The target is a bacterial restriction endonuclease.

Target sequence: MTLSHSVVLLDLMLVGDPSYWTAKFRRLDVRFLERVLALWPRCLAALPPNPHEDTITISLVNIVSRDPEARRLFHDLAFHHEPFGYTVEGWAYSKGEIDMALLLDRERERYLAYECKRLNVTVNGRWRSNATLYVEEGVARFVSEKYAADLPVGCMLGYVMDGNVTRARAKVQASITEHREEIGLAWGPMDDEPLGTMGRFSSGHRRVSSSAPIEIRHALLPF

Starting minibinder sequence: SETLKAFQARVKEIYSLTKQGKSVEGKELFYDLFHEFLPNFPDEVFSALGERISALAEEKRRQ

Predicted complex (target, then binder):
């Protein structure tokens, strides 16, 4: 064992450096999305036509959690992960429900959270961007929900149902800007390097009840 | 102050990386700056910086 290996383990035990964890989560996100992209044709083949968001996410969790390469990235991959908090009296309560979470330890208390939404959806013959729902019911959760209070990084995964990632990105970014007050927007959206067919961008947010920031990473996956 | 000097030094590094065409590294260093310096500066500073980094990256891409 080298000195640098021992130093890394000591840093993890001290749990104090936000920049260490943000870097780890960014690398984990990229590696996870690489596996998602590689396995995506299999996920699609296992889906009915025009699936609801949960059905898509279940297919993804089912296939990715069984992939040997992906399994190296997490202790477990959970659909609808519900972390618990405890009152001073010791009573348990729900911290909220995460659509998909990469669980990084056996205690299921350290995780990279994904909120998933469909974009560019046709409902009753009418095209809808769903960008407002993506922000109000997705992005906003990282600012307001108890499960995200200590997260330095959160992730949005958008399923672009008509494949038009460019249009979905433009609509989502406009909606993020429009909702800046509600979601505590401090910077962005800023485009990141795409990953294959996925469009990617990031935004920085201030939480209302905490001085701790959260960086939200957005990935738009064409269906 | 020492905080302002550290912030300015990091901004110079971000600009240097971006001007070299290392936009991924520049943006990630900006994201780190946000986590590290948020309590010390208002949102407008980070918003303006982000816009400037994006503009520099676009300028380099056009070359």
């Amino acid at each position: 064992m080298t000195l640098s290996h021992s130093v890394v383990l000591l840093d993890l035990m001290l749990v104090g450096d936000p920049s260490y964890w943000t870097a780890k989560f960014r690398r984990l996100d990229v590696r996870f999305l690489e596996r998602v992209l590689a396995l995506w044709p299999r996920c699609l083949a296992a889906l009915p036509p025009n699936p609801h968001e949960d059905t898509i996410t279940i297919s993804l969790v089912n296939i990715v959690s069984r992939d040997p390469e992906a399994r190296r990235l997490f202790h477990d991959l959970a659909f609808h992960h519900e972390p618990f908090g405890y009152t001073v009296e010791g009573w348990a309560y729900s911290k909220g429900e995460i659509d998909m979470a990469l669980l990084l330890d056996r205690e299921r208390e350290r995780y990279l959270a994904y909120e998933c939404k469909r974009l560019n959806v046709t409902v009753n013959g009418r095209w809808r961007s769903n960008a407002t729902l993506y922000v109000e019911e997705g992005v906003a959760r990282f600012v307001s929900e108890k499960y995200a209070a200590d997260l330095p990084v959160g992730c949005m995964l958008g399923y672009v149902m008509d494949g038009n990632v460019t249009r979905a990105r433009a609509k989502v970014q406009a909606s993020i800007t429009e909702h800046r007050e509600e979601i505590g927007l401090a910077w962005g959206p800023m485009d990141d390097e795409p990953l294959g067919t996925m469009g990617r961008f990031s935004s920085g947010h201030r939480r209302v009840s905490s001085s701790a920031p959260i960086e939200i990473r957005h990935a738009l996956l064409p269906f | 102050s020492e905080t302002l000097k550290a912030f300015q030094a990091r901004v110079k590094e971000i600009y240097s990386l971006t001007k070299q065409g290392k936009s991924v590294e520049g943006k990630e260093l900006f994201y780190d700056l946000f986590h590290e310096f948020l309590p010390n500066f208002p949102d407008e500073v980070f918003s303006a910086l982000g816009e400037r980094i994006s503009a520099l990256a676009e300028e380099k891409r056009r070359q």

All structures and binding changes described here are predictions from a computational model, not experimental observations.

## Variant 1: F30Y and D43E

In the starting binder, F30 on helix 2 rests against target W187 and M190, while D43 on helix 3 touches target A186 and forms a salt bridge with R206. Together, F30Y and D43E are predicted to weaken binding greatly, and both are dropped. The model cannot place this variant reliably, so no contacts show which of these conservative substitutions is responsible.

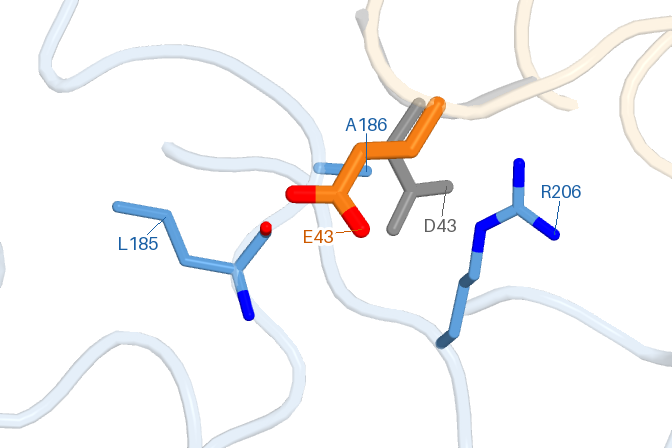
D43E near target L185, A186 and R206, with the old side chain in gray, the new one in orange and target residues in blue. The close-ups each come from a single predicted structure, whose polar contacts are dashed; a bond that most other predictions lack is treated as absent in the text.

## Variant 2: K27S and Y31E

On helix 2, binder K27 touches target M190 and hydrogen bonds to the D191 backbone. Binder Y31 contacts target W187, M190, S202 and E215 and hydrogen bonds to D192. The K27S and Y31E variant is a far poorer predicted binder, so the starting design stays. No dependable bound structure emerges. Glutamate may be repelled by target D192 and E215, and serine may be too short to replace lysine's contacts.

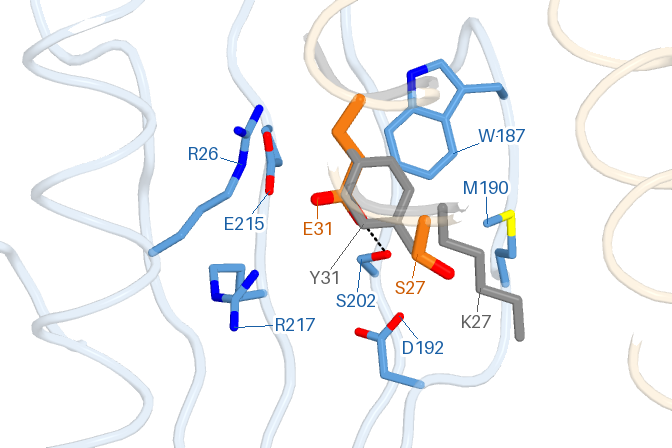
Y31E and K27S, with target residues including W187, M190, D192 and E215.

## Variant 3: D43N and S54E

On helix 3, D43N replaces the aspartate paired with target R206, and S54E replaces a serine that only grazes target M190. The pair is expected to enhance affinity, and this becomes the best design so far.

Binder N43 touches target A186 and R206 and hydrogen bonds to both R206 and the L185 backbone. Binder E54 lies against target M190 and hydrogen bonds to the D191 backbone, despite that residue's like charge. Elsewhere, the backbone of binder F41 gains a hydrogen bond to target R206, and binder H35 and L38 reach target I214 and A212, respectively. The added contacts plausibly outweigh the lost salt bridge, though neither substitution can take the credit alone.

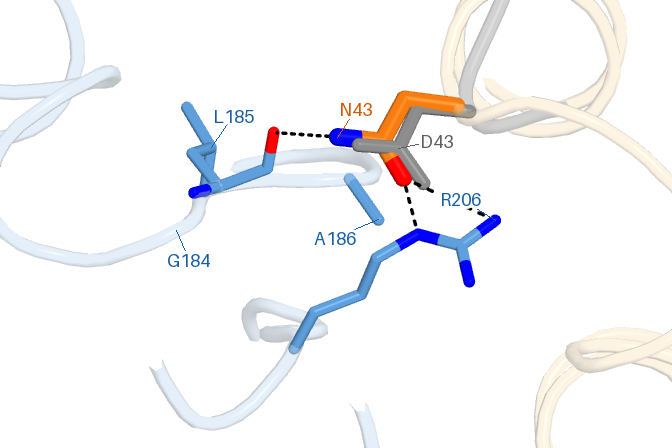
D43N beside target G184, L185, A186 and R206.

## Variant 4: E54L

E54L puts a nonpolar side chain where the binder's glutamate meets target M190 and the D191 backbone. The variant is predicted to bind worse than the best design so far, and E54 is kept. Leucine still touches M190 but loses the hydrogen bond, while binder I53 and L38 lose contact with target M190 and A212, respectively. That bond appears to be worth more than relief from charge repulsion.

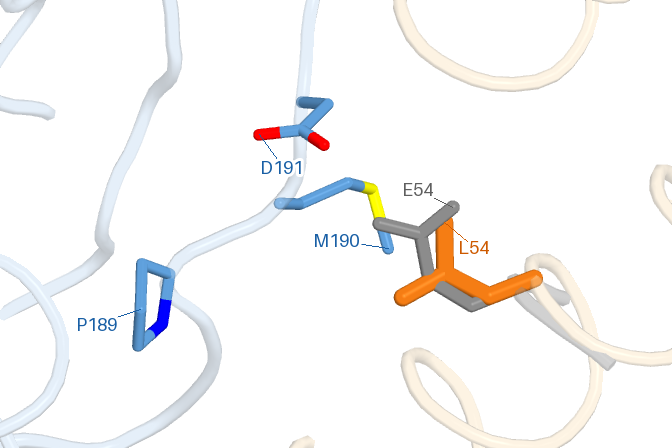
E54L beside target P189, M190 and D191.

## Variant 5: A57E

A57E replaces a helix 3 alanine that has no consistent contact with the target. Predicted binding is essentially unchanged, and the substitution is not adopted. The glutamate finds no lasting partner either, which suggests that this position lies outside the interface.

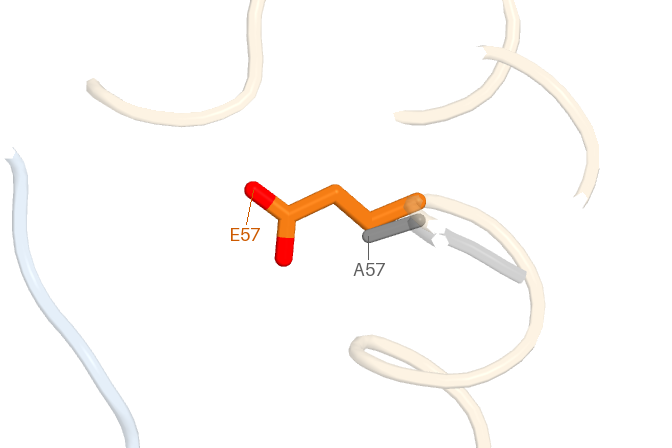
A57E, with no target residue near enough to be drawn.

## Variant 6: N43F and E54Q

N43F replaces the binder's hydrogen-bond partner for target L185 and R206, while E54Q neutralizes the residue contacting target M190 and D191. The combination is expected to reduce affinity and is set aside.

Binder Q54 preserves both contacts without the like charge. Binder F43 touches target A186 and R206 but makes neither hydrogen bond, and the backbone bond from binder F41 to R206 also disappears. These losses point toward position 43, although it is not tested separately.

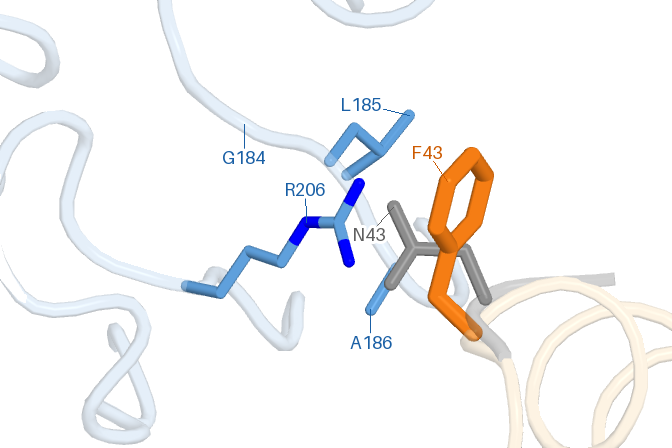
N43F beside target G184, L185, A186 and R206.

## Variant 7: G50Y

Binder G50, on helix 3, makes only glancing contact with target M190. Adding a ring through G50Y is predicted to weaken binding sharply, so glycine stays. The tyrosine lies along target G188, P189 and M190 and hydrogen bonds to the P189 backbone. However, binder L38, N43 and I53 lose their respective packing against target A212, R206 and M190. The bulky ring may shift how the helices sit, at a cost its new contacts cannot repay.

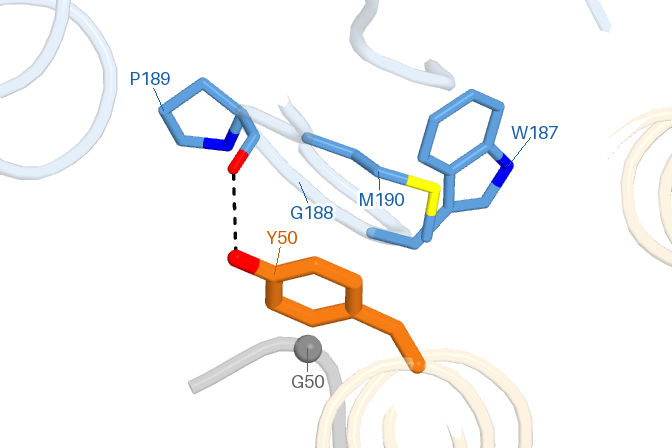
G50Y alongside target W187, G188, P189 and M190.

## Variant 8: F30Y and E54D

F30Y adds a hydroxyl to the binder ring facing target W187 and M190, and E54D shortens the side chain that reaches target M190 and D191. This is a much poorer predicted binder, and neither substitution is retained.

Binder Y30 keeps the same neighbors, while D54 touches M190 but loses the D191 hydrogen bond. Both variants containing F30Y fare badly, so burying a hydroxyl here may also be costly, but neither isolates that effect.

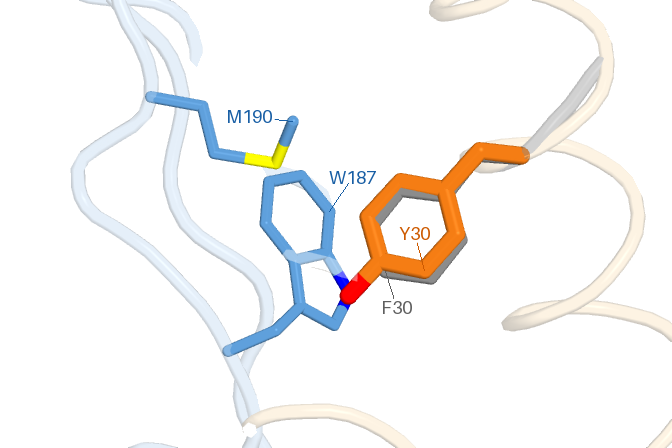
F30Y with target W187 and M190, the old binder superimposed on the new pose.

## Variant 9: F34Y and L38R

On helix 2, binder F34 nestles among target A186, W187, G204, H205 and P213. Binder L38 contacts target R206, A212 and P213, with a backbone hydrogen bond to R206. F34Y with L38R is expected to reduce affinity severely, and the pair is discarded. The model finds no trustworthy arrangement for the complex. The hydroxyl may not fit the pocket, or the arginine may be repelled by target R206.

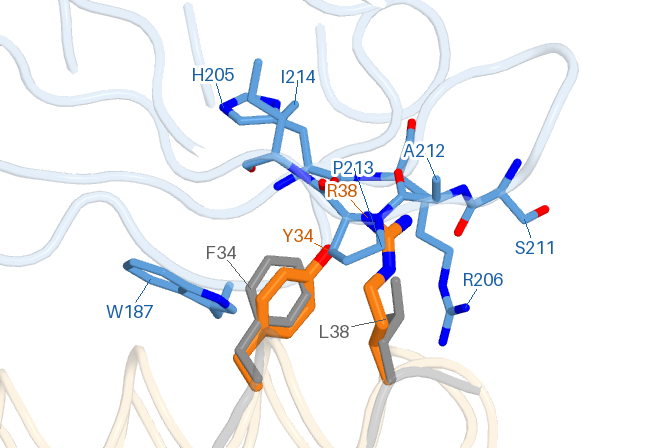
F34Y and L38R overlaid on the earlier design's pose, with target residues including W187, H205, R206 and P213.

## Variant 10: Y31K

In the best design so far, binder Y31 touches target W187, S202 and E215 and hydrogen bonds to D192. Y31K is predicted to strengthen binding and is carried forward with D43N and S54E.

The lysine still lies against target W187 and E215, and now forms a salt bridge with D192 and a hydrogen bond with S202. Binder F34 gains contact with target I214, while binder L38 and N43 lose some packing. A positive charge probably suits this acidic patch well enough to offset nearby target R217, consistent with the poor showing of the variant containing Y31E.

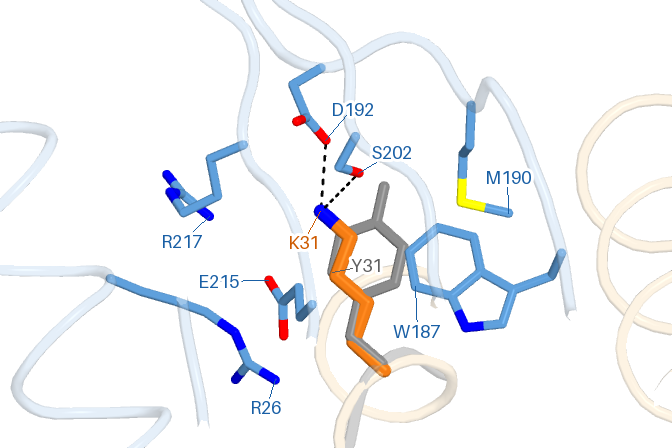
Y31K among target residues including W187, D192, S202, E215 and R217.

## Variant 11: G50A

G50A adds a methyl group where the binder's glycine just brushes target M190. The variant is predicted to bind about as well as the best design so far, which keeps G50. Alanine makes only faint contact with target W187, G188 and M190. There seems to be room for a methyl here, unlike a tyrosine ring, but little to gain from it.

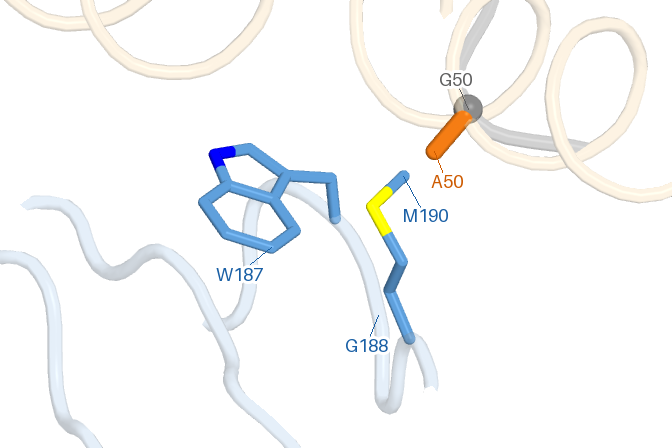
G50A near target W187, G188 and M190.

## Variant 12: K31M and D32E

K31M removes the binder charge paired with target D192, and D32E lengthens its helix 2 neighbor, which forms a salt bridge with target R26. The variant is predicted to bind far worse, so K31 and D32 remain.

Binder M31 keeps contact with target W187 and E215 but loses the polar links to D192 and S202. Binder E32 hardly reaches R26. Losing both salt bridges is a likely explanation, though each substitution's share is unknown.

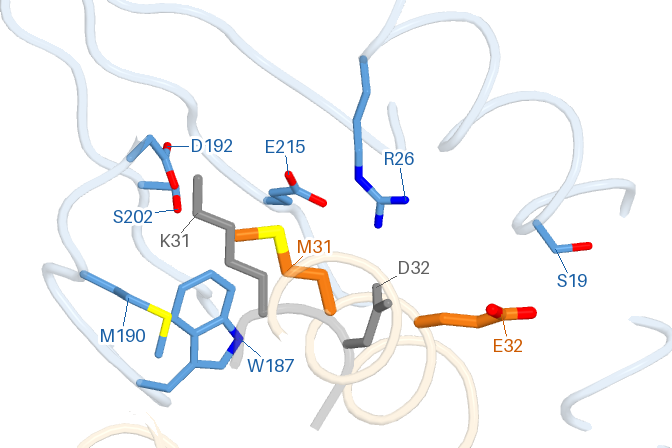
K31M and D32E, with target residues including R26, W187, D192, S202 and E215.

## Variant 13: K27H and H35Q

Binder K27 contacts target M190 and the D191 backbone. Further along helix 2, H35 sits against target T22, P152 and E215, hydrogen bonding to the last. K27H with H35Q is expected to reduce affinity substantially, and neither is kept.

Binder H27 reproduces lysine's contacts, whereas Q35 only skims the target and loses the E215 bond. Position 35 is therefore the likelier cause, although losing the charge at position 27 could matter too.

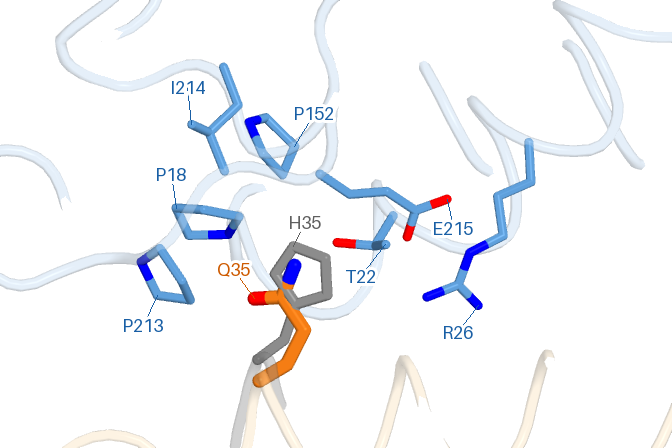
H35Q, with target residues including T22, P152, P213 and E215.

## Variant 14: F34L

F34L replaces the binder ring now surrounded by target A186, W187, G204, H205, P213 and I214. This substitution alone gives a far poorer predicted binder and is rejected. Of those neighbors, leucine reaches only W187. Binder F46 also loses contact with W187, and binder S47 loses its backbone hydrogen bond to target A186. The phenyl ring appears both to fill the pocket and to help seat helix 3.

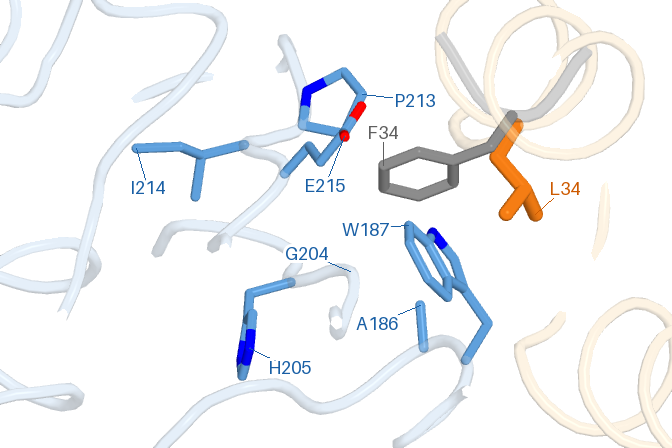
F34L among target residues including A186, W187, G204, H205, P213 and I214.

## Variant 15: L38F

L38F enlarges the binder residue that rests against target R206 and P213 and makes a backbone hydrogen bond with R206. It is predicted to weaken binding greatly, so leucine stays. The modelled complex is too uncertain for its contacts to explain this, but a rigid ring may not fit where leucine does.

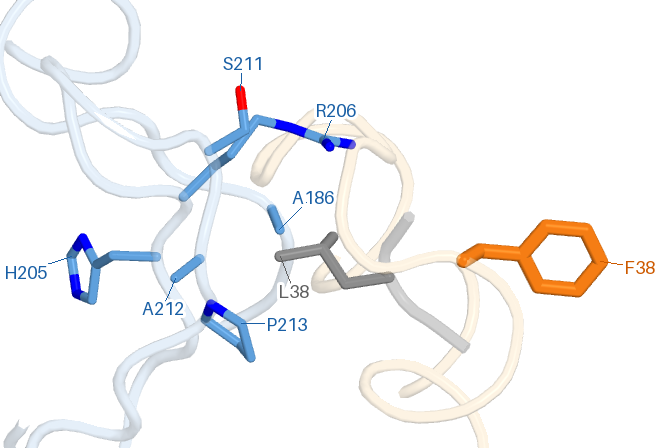
L38F overlaid on the earlier design's pose, with target residues including R206, A212 and P213.

## The resulting design and what the target favors

The best design overall is variant 10, which carries Y31K, D43N and S54E. It is a far better predicted binder than the starting design, and its interface is modelled with confidence.

Final sequence: SETLKAFQARVKEIYSLTKQGKSVEGKELFKDLFHEFLPNFPNEVFSALGERIEALAEEKRRQ

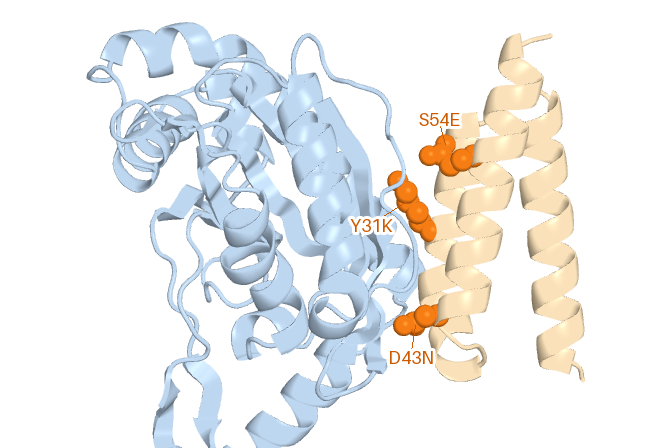
The whole final complex, with the target in pale blue, the binder in pale orange and the side chains that differ from the start as orange spheres.

The predictions favor a nonpolar core against target W187, M190 and P213, supplied by binder F30, F34, L38 and F46. The evidence is clearest for phenylalanine at 34 and leucine at 38, where swapping either for the other is very costly.

Around that core, they favor matched polar groups. On helix 2, these are lysine at 31 for target D192 and S202 and, judging from paired substitutions, aspartate at 32 for target R26 and histidine at 35 for target E215. On helix 3, they are asparagine at 43 for target L185 and R206, and a polar side chain at 54 long enough to reach the target's D191 backbone, such as glutamate. Position 50 is best kept small, while position 57 accepts alanine or glutamate.

The predictions argue against a bulky ring at binder position 50 and leucine at 54. With less certainty, since these were tried only in pairs, they also disfavor hydroxyls on the rings at 30 and 34, an acidic or purely nonpolar residue at 31, arginine at 38, and phenylalanine or glutamate at 43.